User: I have a target, the ribosomal processing cysteine protease Prp from Shuttleworthia, possibly just one domain of it: MISVTVTKEKGEFRRLYLLGHAGYADTDDVVCAAVSALVLNTINAIETFTEDHFSIGEDPGQGMIDFQFEDTVSHDSHLLMETMILGIRKIIDSYGETYVSFNTQEV

My starting design is a 78-residue minibinder: MSLSEEEREELEEALEELRRVVEEIRERLGGPAGDAAEAIAEAYVERAEEAGGDVEVARFLLENAPRVLRSFLAERSQ

In silico complex, binder last:
């Protein structure tokens, strides 16, 4: 299962944390590939389209991505994050909660 | 939404490419992969439509969706 955790503070995005593998297939796991492509390209779009500051940590072996906004989240980054979340929810709708879990935390 | 002819053409090309990539994924990787690709594409389209008259946001979202999906294909074909 891929665990996706989005952290917000007073409605503002703070952190995106992924850990694990979907376990949909032993090889060519389409669920893992879809989530990874969506998340990594969202981060790339934030870097390219906005001037927002963030840090990122990765461990491909564990399926880990740790993305944290360092300060203000621009309107465009907010839209990109919401689009990514919608995409993850649609992947869950397609494959079921066995492979991807999604959780929002307020701090 | 007020779009220039160039903006409309770009969005239409992005939508066409998006549909083609989803079908390619479904043909090459099967129904489950096609469903994942469609879910991603649908999210981008829905969000672009919700952007209202902000053509820059809509263009960016619709241009990014094919890149996400092709990244998915490229990794699976290795």
């Amino acid at each position: 299962m891929i665990s996706v955790t989005v952290t917000k503070e007073k409605g503002e995005f703070r952190r995106l944390y992924l850990l694990g593998h979907a376990g949909y297939a032993d090889t060519d796991d389409v669920v893992c590939a879809a989530v990874s492509a969506l998340v990594l390209n969202t981060i790339n779009a934030i870097e390219t389209f906005t001037e927002d500051h963030f840090s990122i940590g990765e461990d491909p072996g564990q399926g880990m991505i740790d993305f944290q906004f360092e300060d203000t989240v621009s309107h465009d980054s907010h839209l990109l994050m919401e689009t990514m979340i919608l995409g993850i929810r649609k992947i869950i709708d397609s494959y079921g909660e066995t492979y991807v879990s999604f959780n929002t935390q307020e701090v | 939404m007020s779009l220039s002819e160039e903006e409309r053409e770009e969005l239409e090309e992005a939508l066409e490419e998006l549909r083609r990539v989803v079908e390619e994924i479904r043909e090459r990787l099967g129904g489950p992969a096609g469903d994942a690709a469609e879910a991603i594409a649908e999210a981008y389209v829905e969000r672009a439509e919700e952007a209202g008259g902000d053509v820059e946001v809509a263009r960016f979202l619709l241009e990014n969706a094919p890149r996400v999906l092709r990244s998915f294909l490229a990794e699976r074909s290795q």

Where do they meet?

Advisor: All the structures and binding outcomes here come from computer prediction, not measurement. The site is mostly helical. One stretch of the target, from V30 to F49, offers small and greasy side chains around the polar N41. Another, from L79 to Y95, mixes hydrophobic residues with the charged E82 and K90. Target Y24 and D28 lie in loops. The binder meets this surface with its second and third helices. I call the best design so far the template, and each mutant is built on it and compared with it.

User: Is the binder predicted to bind the target better with R47->L?

Advisor: No, it is predicted to be far worse. In the template, R47 on helix 2 forms a salt bridge with target E82 and rests against target T83. Leucine is shorter and uncharged, and the mutant has no reliable docked position. This spot probably prefers a long, positive side chain.

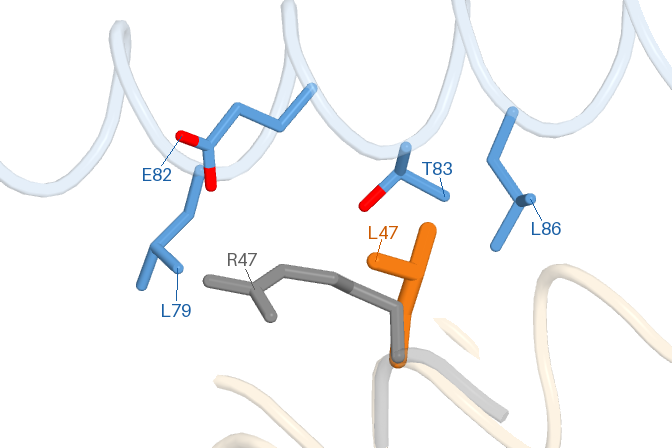
R47->L overlaid on the template's pose near target L79, E82, T83 and L86, with the old side chain gray, the new one orange and target residues blue. Each close-up shows one of several predicted models, with close polar atoms joined by dashes; the text counts only contacts that most of the models share.

User: Tell me whether R67->F leaves predicted binding better or worse than the template's.

Advisor: Much worse, by prediction. R67 on helix 3 only grazes target N41, yet with phenylalanine the binder cannot be placed with confidence. So slight a contact does not explain so large a drop.

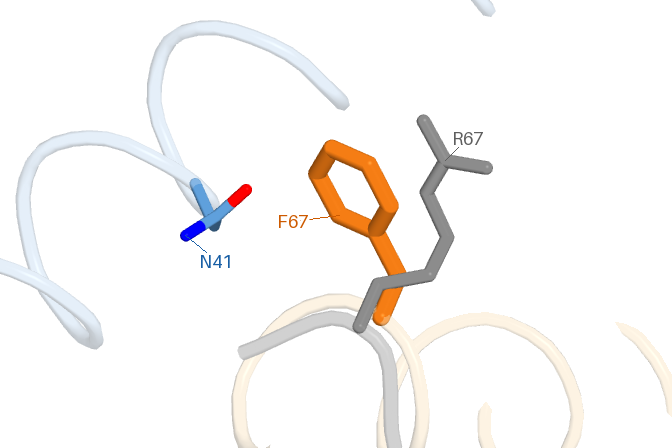
R67->F beside target N41.

User: Is the V68->I mutant predicted to bind more weakly than the template, or more strongly?

Advisor: Far more weakly, the prediction suggests. V68 on helix 3 nestles against target A37, L38 and N41. Isoleucine adds just one carbon, but no dependable pose emerges, which hints that there is no spare room here.

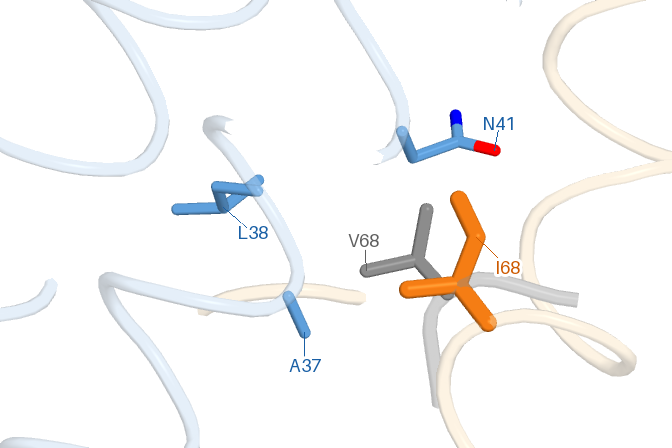
V68->I with target A37, L38 and N41.

User: Would ordering Y44->L with F60->Q give me a better predicted binder than I have now?

Advisor: No, the prediction is a much worse one, with no convincing arrangement on the target. Y44 on helix 2 lies against target T83, and F60 on helix 3 against target F49 and L80. Glutamine seems ill suited to that greasy patch, but both rings go at once, so neither replacement can be singled out.

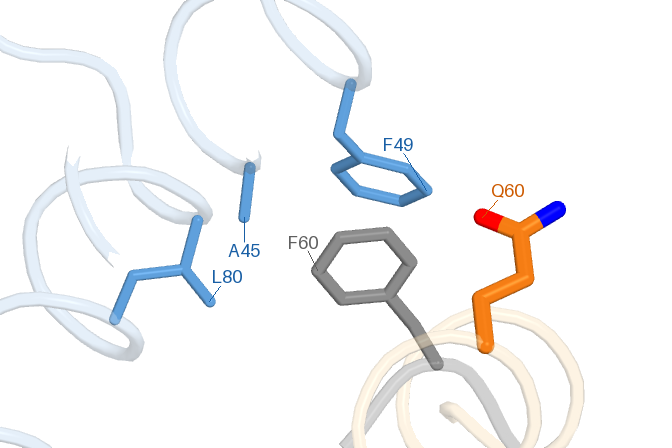
F60->Q overlaid on the template's pose, with target A45, F49 and L80.

User: What does N64->Q do to binding?

Advisor: It greatly strengthens predicted binding, and this mutant becomes the template. N64 on helix 3 just brushes target A45, while the longer glutamine also reaches lightly to target F49 and L80. Binder F60 and L61 gain contact with target L79, although R47 loses its salt bridge to target E82. The glutamine's own contacts are faint, so the benefit may come from how the neighbouring part of the helix settles.

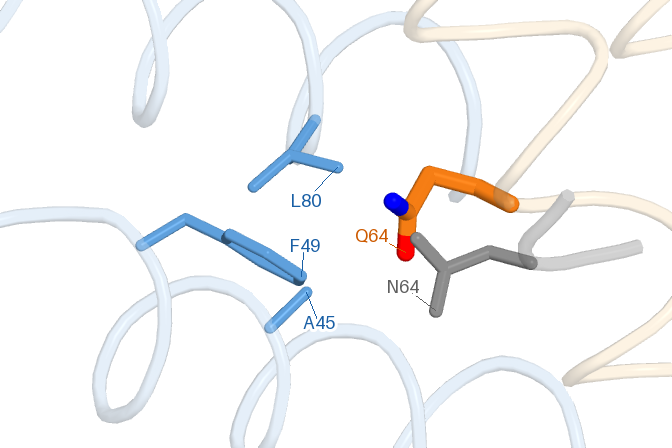
N64->Q with target A45, F49 and L80.

User: Should I expect F72->W to leave binding intact, or change it?

Advisor: Expect a change, much for the worse. F72 on helix 3 covers target V30, A33 and A34, a patch of small hydrophobic residues. With tryptophan the docking is uncertain, perhaps because the double ring is too broad for the space.

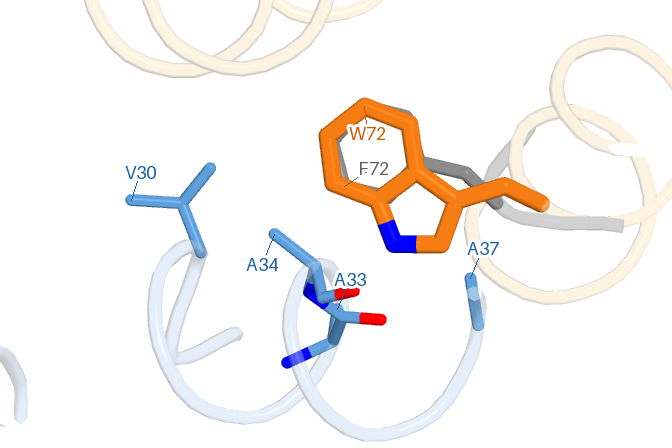
F72->W overlaid on the template's pose, with target V30, A33, A34 and A37.

User: Does the binder do better with E42->A and Y44->R together?

Advisor: No, it is computed to do far worse and finds no trustworthy pose. On helix 2, E42 leans on target K90 and Y44 on target T83. The pair of replacements removes a negative charge next to that lysine and trades a ring for a positive charge. Either could be responsible.

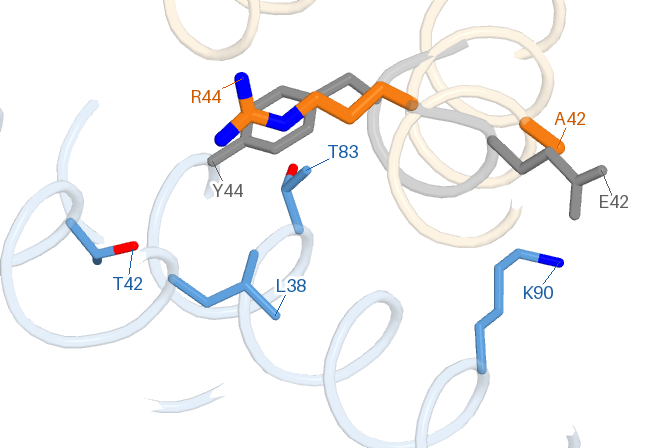
Y44->R and E42->A overlaid on the template's pose, with target L38, T42, T83 and K90.

User: Tell me whether A36->V leaves modelled binding better or worse.

Advisor: Worse, according to the prediction. A36 on helix 2 sits against target Y95 and hydrogen-bonds to it through the backbone. Valine still touches Y95 and adds contact with target V30 and A34, but the hydrogen bond is gone. The branched side chain may hold the helix slightly away from the tyrosine.

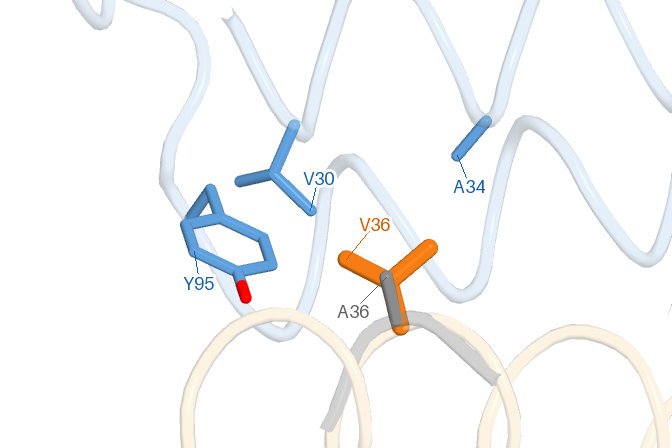
A36->V with target V30, A34 and Y95.

User: Would the mutant with Y44->Q and F60->E be expected to bind more weakly or more strongly?

Advisor: Much more weakly, by prediction, and it gives no reliable complex. In the current template Y44 touches target T83, and F60 touches target F49, L79 and L80. A carboxylate among those hydrophobic residues would plausibly be costly, though again the two replacements cannot be separated.

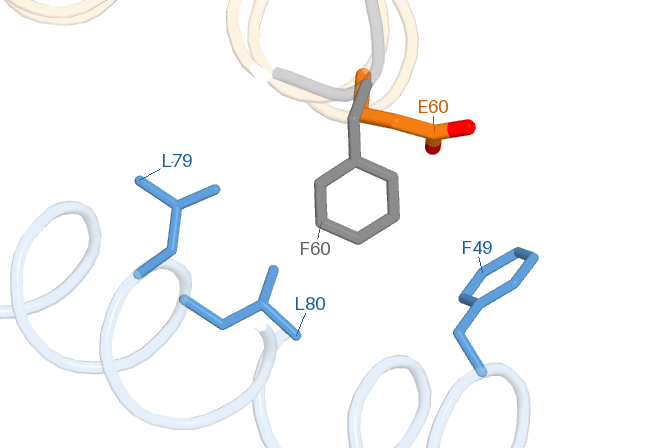
F60->E overlaid on the template's pose, with target F49, L79 and L80.

User: Would ordering V68->A be expected to give me a better binder?

Advisor: Yes, a better one by prediction, and it becomes the template. Where valine meets target A37, L38 and N41, alanine touches only N41. Elsewhere, binder Y44 gains a hydrogen bond to target N41, R47 comes against target E82, and F60 reaches target D76. F60 and L61 leave target L79, and L61 also leaves target T83. Taken with the isoleucine result, this suggests a tight spot where less bulk lets the binder seat itself better.

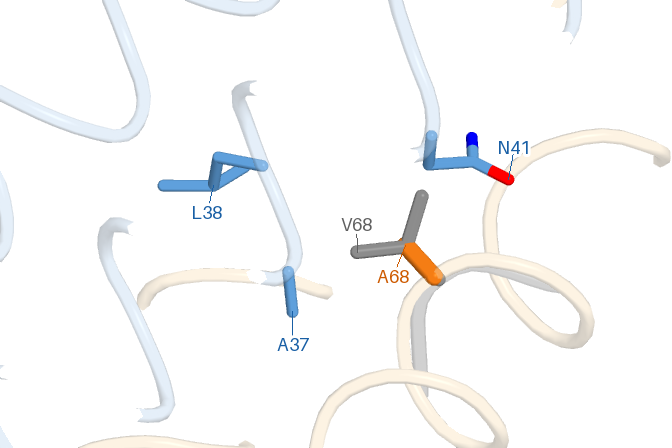
V68->A with target A37, L38 and N41.

User: What does A39->R do to binding?

Advisor: It sharply weakens predicted binding. A39 on helix 2 tucks against target K90 and I91, and with arginine there is no clear docked position. A long, positive side chain may be repelled by the lysine, and it is a poor partner for the isoleucine.

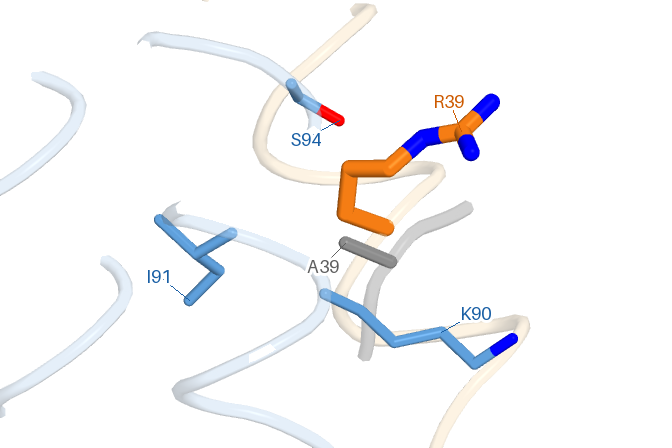
A39->R with target K90, I91 and S94.

User: Should I expect A36->V to leave binding intact or change it, now that the template carries A68?

Advisor: Expect it to be far worse. Valine again touches target V30, A34 and Y95 while giving up the backbone hydrogen bond to Y95. Binder A39 also loses target I91, and R76 trades its salt bridge with target D28 for a hydrogen bond to that residue's backbone and contact with target V30 and A33. On both templates, the extra packing appears not to repay what it disturbs.

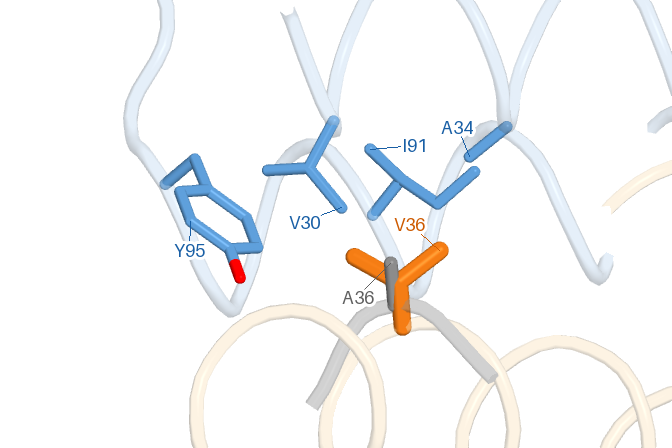
A36->V with target V30, A34, I91 and Y95.

User: Is the binder predicted to bind better with A39->L?

Advisor: No, the prediction is about the same, so the template stays. Leucine keeps alanine's contacts with target K90 and I91 and extends to target S94 and Y95, while binder Q64 settles against target L80. However, binder P32 and A36 lose their backbone hydrogen bonds to Y95, and A36 no longer rests on it. Gains and losses seem to cancel. Since leucine is tolerated, size alone probably does not account for the arginine result.

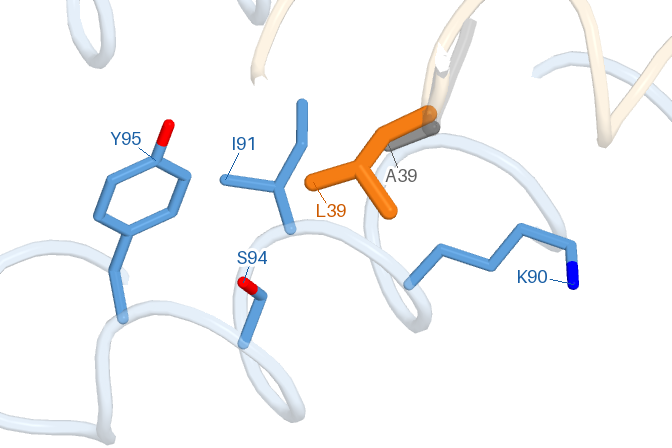
A39->L with target K90, I91, S94 and Y95.

User: Tell me whether P32->S leaves computed binding better or worse.

Advisor: Neither; predicted binding looks about equal. P32 on helix 2 hydrogen-bonds to target Y95 through its backbone. Serine keeps that bond and adds one to target Y24, and binder F60 and L61 regain target L79. These additions bring no clear benefit, and the template keeps its proline.

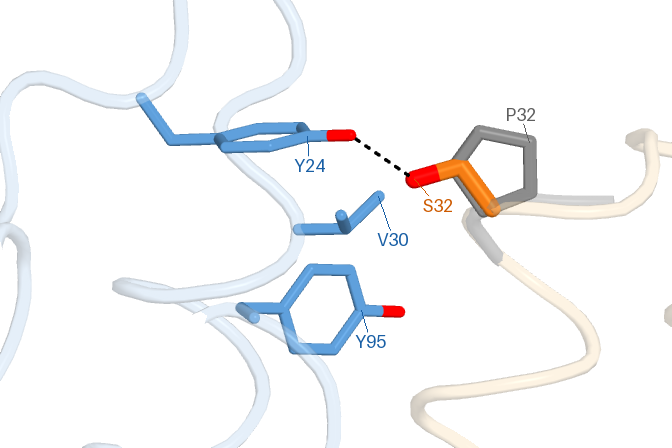
P32->S with target Y24, V30 and Y95.

User: Would the F72->Y mutant be predicted to bind more weakly or more strongly?

Advisor: Far more weakly, as modelled. Phenylalanine lies on target V30, A33 and A34, whereas tyrosine keeps the two alanines but exchanges V30 for target A37. Binder R47 also stops packing against target E82. The added hydroxyl may be hard to accommodate on this nonpolar patch, displacing the ring.

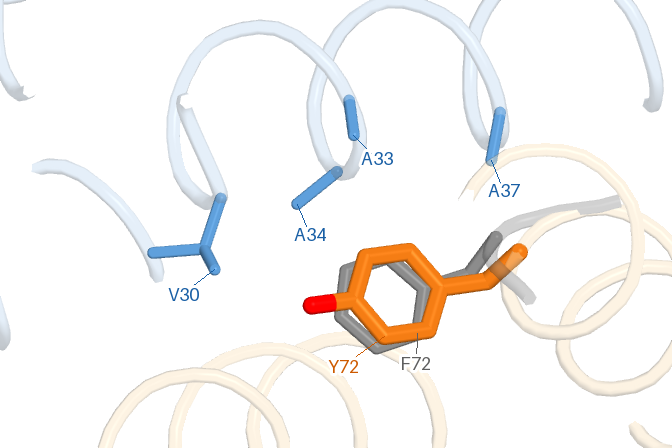
F72->Y with target V30, A33, A34 and A37.

User: Would ordering F72->A give me a better predicted binder?

Advisor: No, a much worse one is predicted, with no secure placement on the target. A methyl group can hardly cover target V30, A33 and A34 as the ring does. With larger, more polar and smaller side chains all faring badly, the patch seems closely matched to phenylalanine.

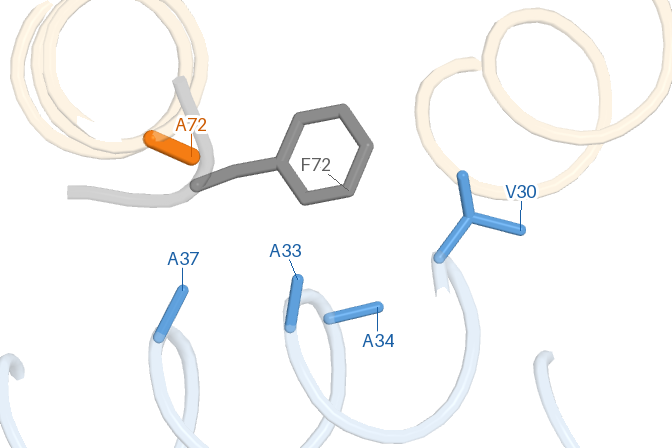
F72->A overlaid on the template's pose, with target V30, A33, A34 and A37.

User: What do R47->K and E75->I together do to binding?

Advisor: They strengthen predicted binding, and both enter the template. Like the arginine in this template, K47 lies along target E82, T83 and L86 and forms a salt bridge with E82. On helix 3, E75 touches target A33 and S36, and isoleucine adds target A37. Binder L61 regains target L79, while F60 leaves target D76 and R67 leaves target F49. A hydrophobic residue plausibly suits those target alanines better than glutamate, but neither replacement is tested alone.

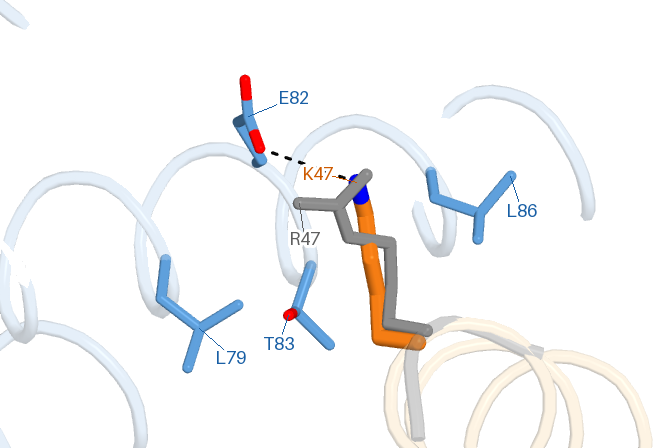
R47->K with target L79, E82, T83 and L86.

User: Should I expect R76->L to leave binding intact, or change it?

Advisor: Expect it to stay about intact, so the template is unchanged. R76 on helix 3 forms a salt bridge with target D28. Leucine instead rests against target D28, V30 and A33, and binder E42 loses its salt bridge with target K90. The new packing may roughly make up for the lost charge pairs.

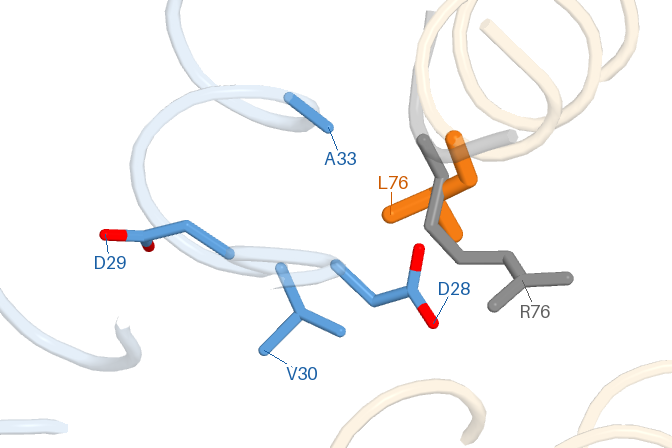
R76->L with target D28, D29, V30 and A33.

User: Which design comes out best overall?

Advisor: The one carrying N64->Q, V68->A, R47->K and E75->I. It is predicted to bind far better than the starting design, with a confidently modelled interface.

Its sequence is: MSLSEEEREELEEALEELRRVVEEIRERLGGPAGDAAEAIAEAYVEKAEEAGGDVEVARFLLEQAPRALRSFLAIRSQ

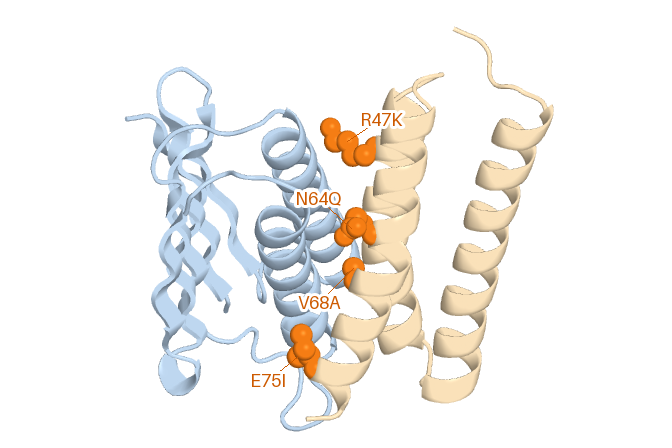
The whole final complex, with the target pale blue, the binder pale orange and the side chains that differ from the start as orange spheres.

User: What does this target want from a binder?

Advisor: The predictions favor side chains sized closely to its surface. On binder helix 3, that means phenylalanine at 72 over target V30, A33 and A34, a small alanine at 68 facing target N41, and glutamine rather than asparagine at 64. The best design also has I75 beside target A33 and A37, and keeps F60 against target F49 and L80.

On binder helix 2, they favor alanine at 36, preserving the backbone hydrogen bond to target Y95, and alanine or leucine at 39. A positive residue at 47 faces target E82, though the salt bridge itself is not present in every improved design. I40 rests on target A34 and L38, E42 and E46 pair with target K90, and Y44 hydrogen-bonds to target N41. The evidence for keeping E42, Y44 and F60 comes only from paired replacements, and I40 and E46 are untested. There is some freedom at 32, which accepts serine, and at 76, which accepts leucine.

The predictions argue against extra bulk at binder positions 36 and 68, arginine at 39, leucine at 47, phenylalanine at 67, and tryptophan, tyrosine or alanine at 72. More contacts at one position do not ensure better predicted binding, so judge each replacement by what happens across the whole interface.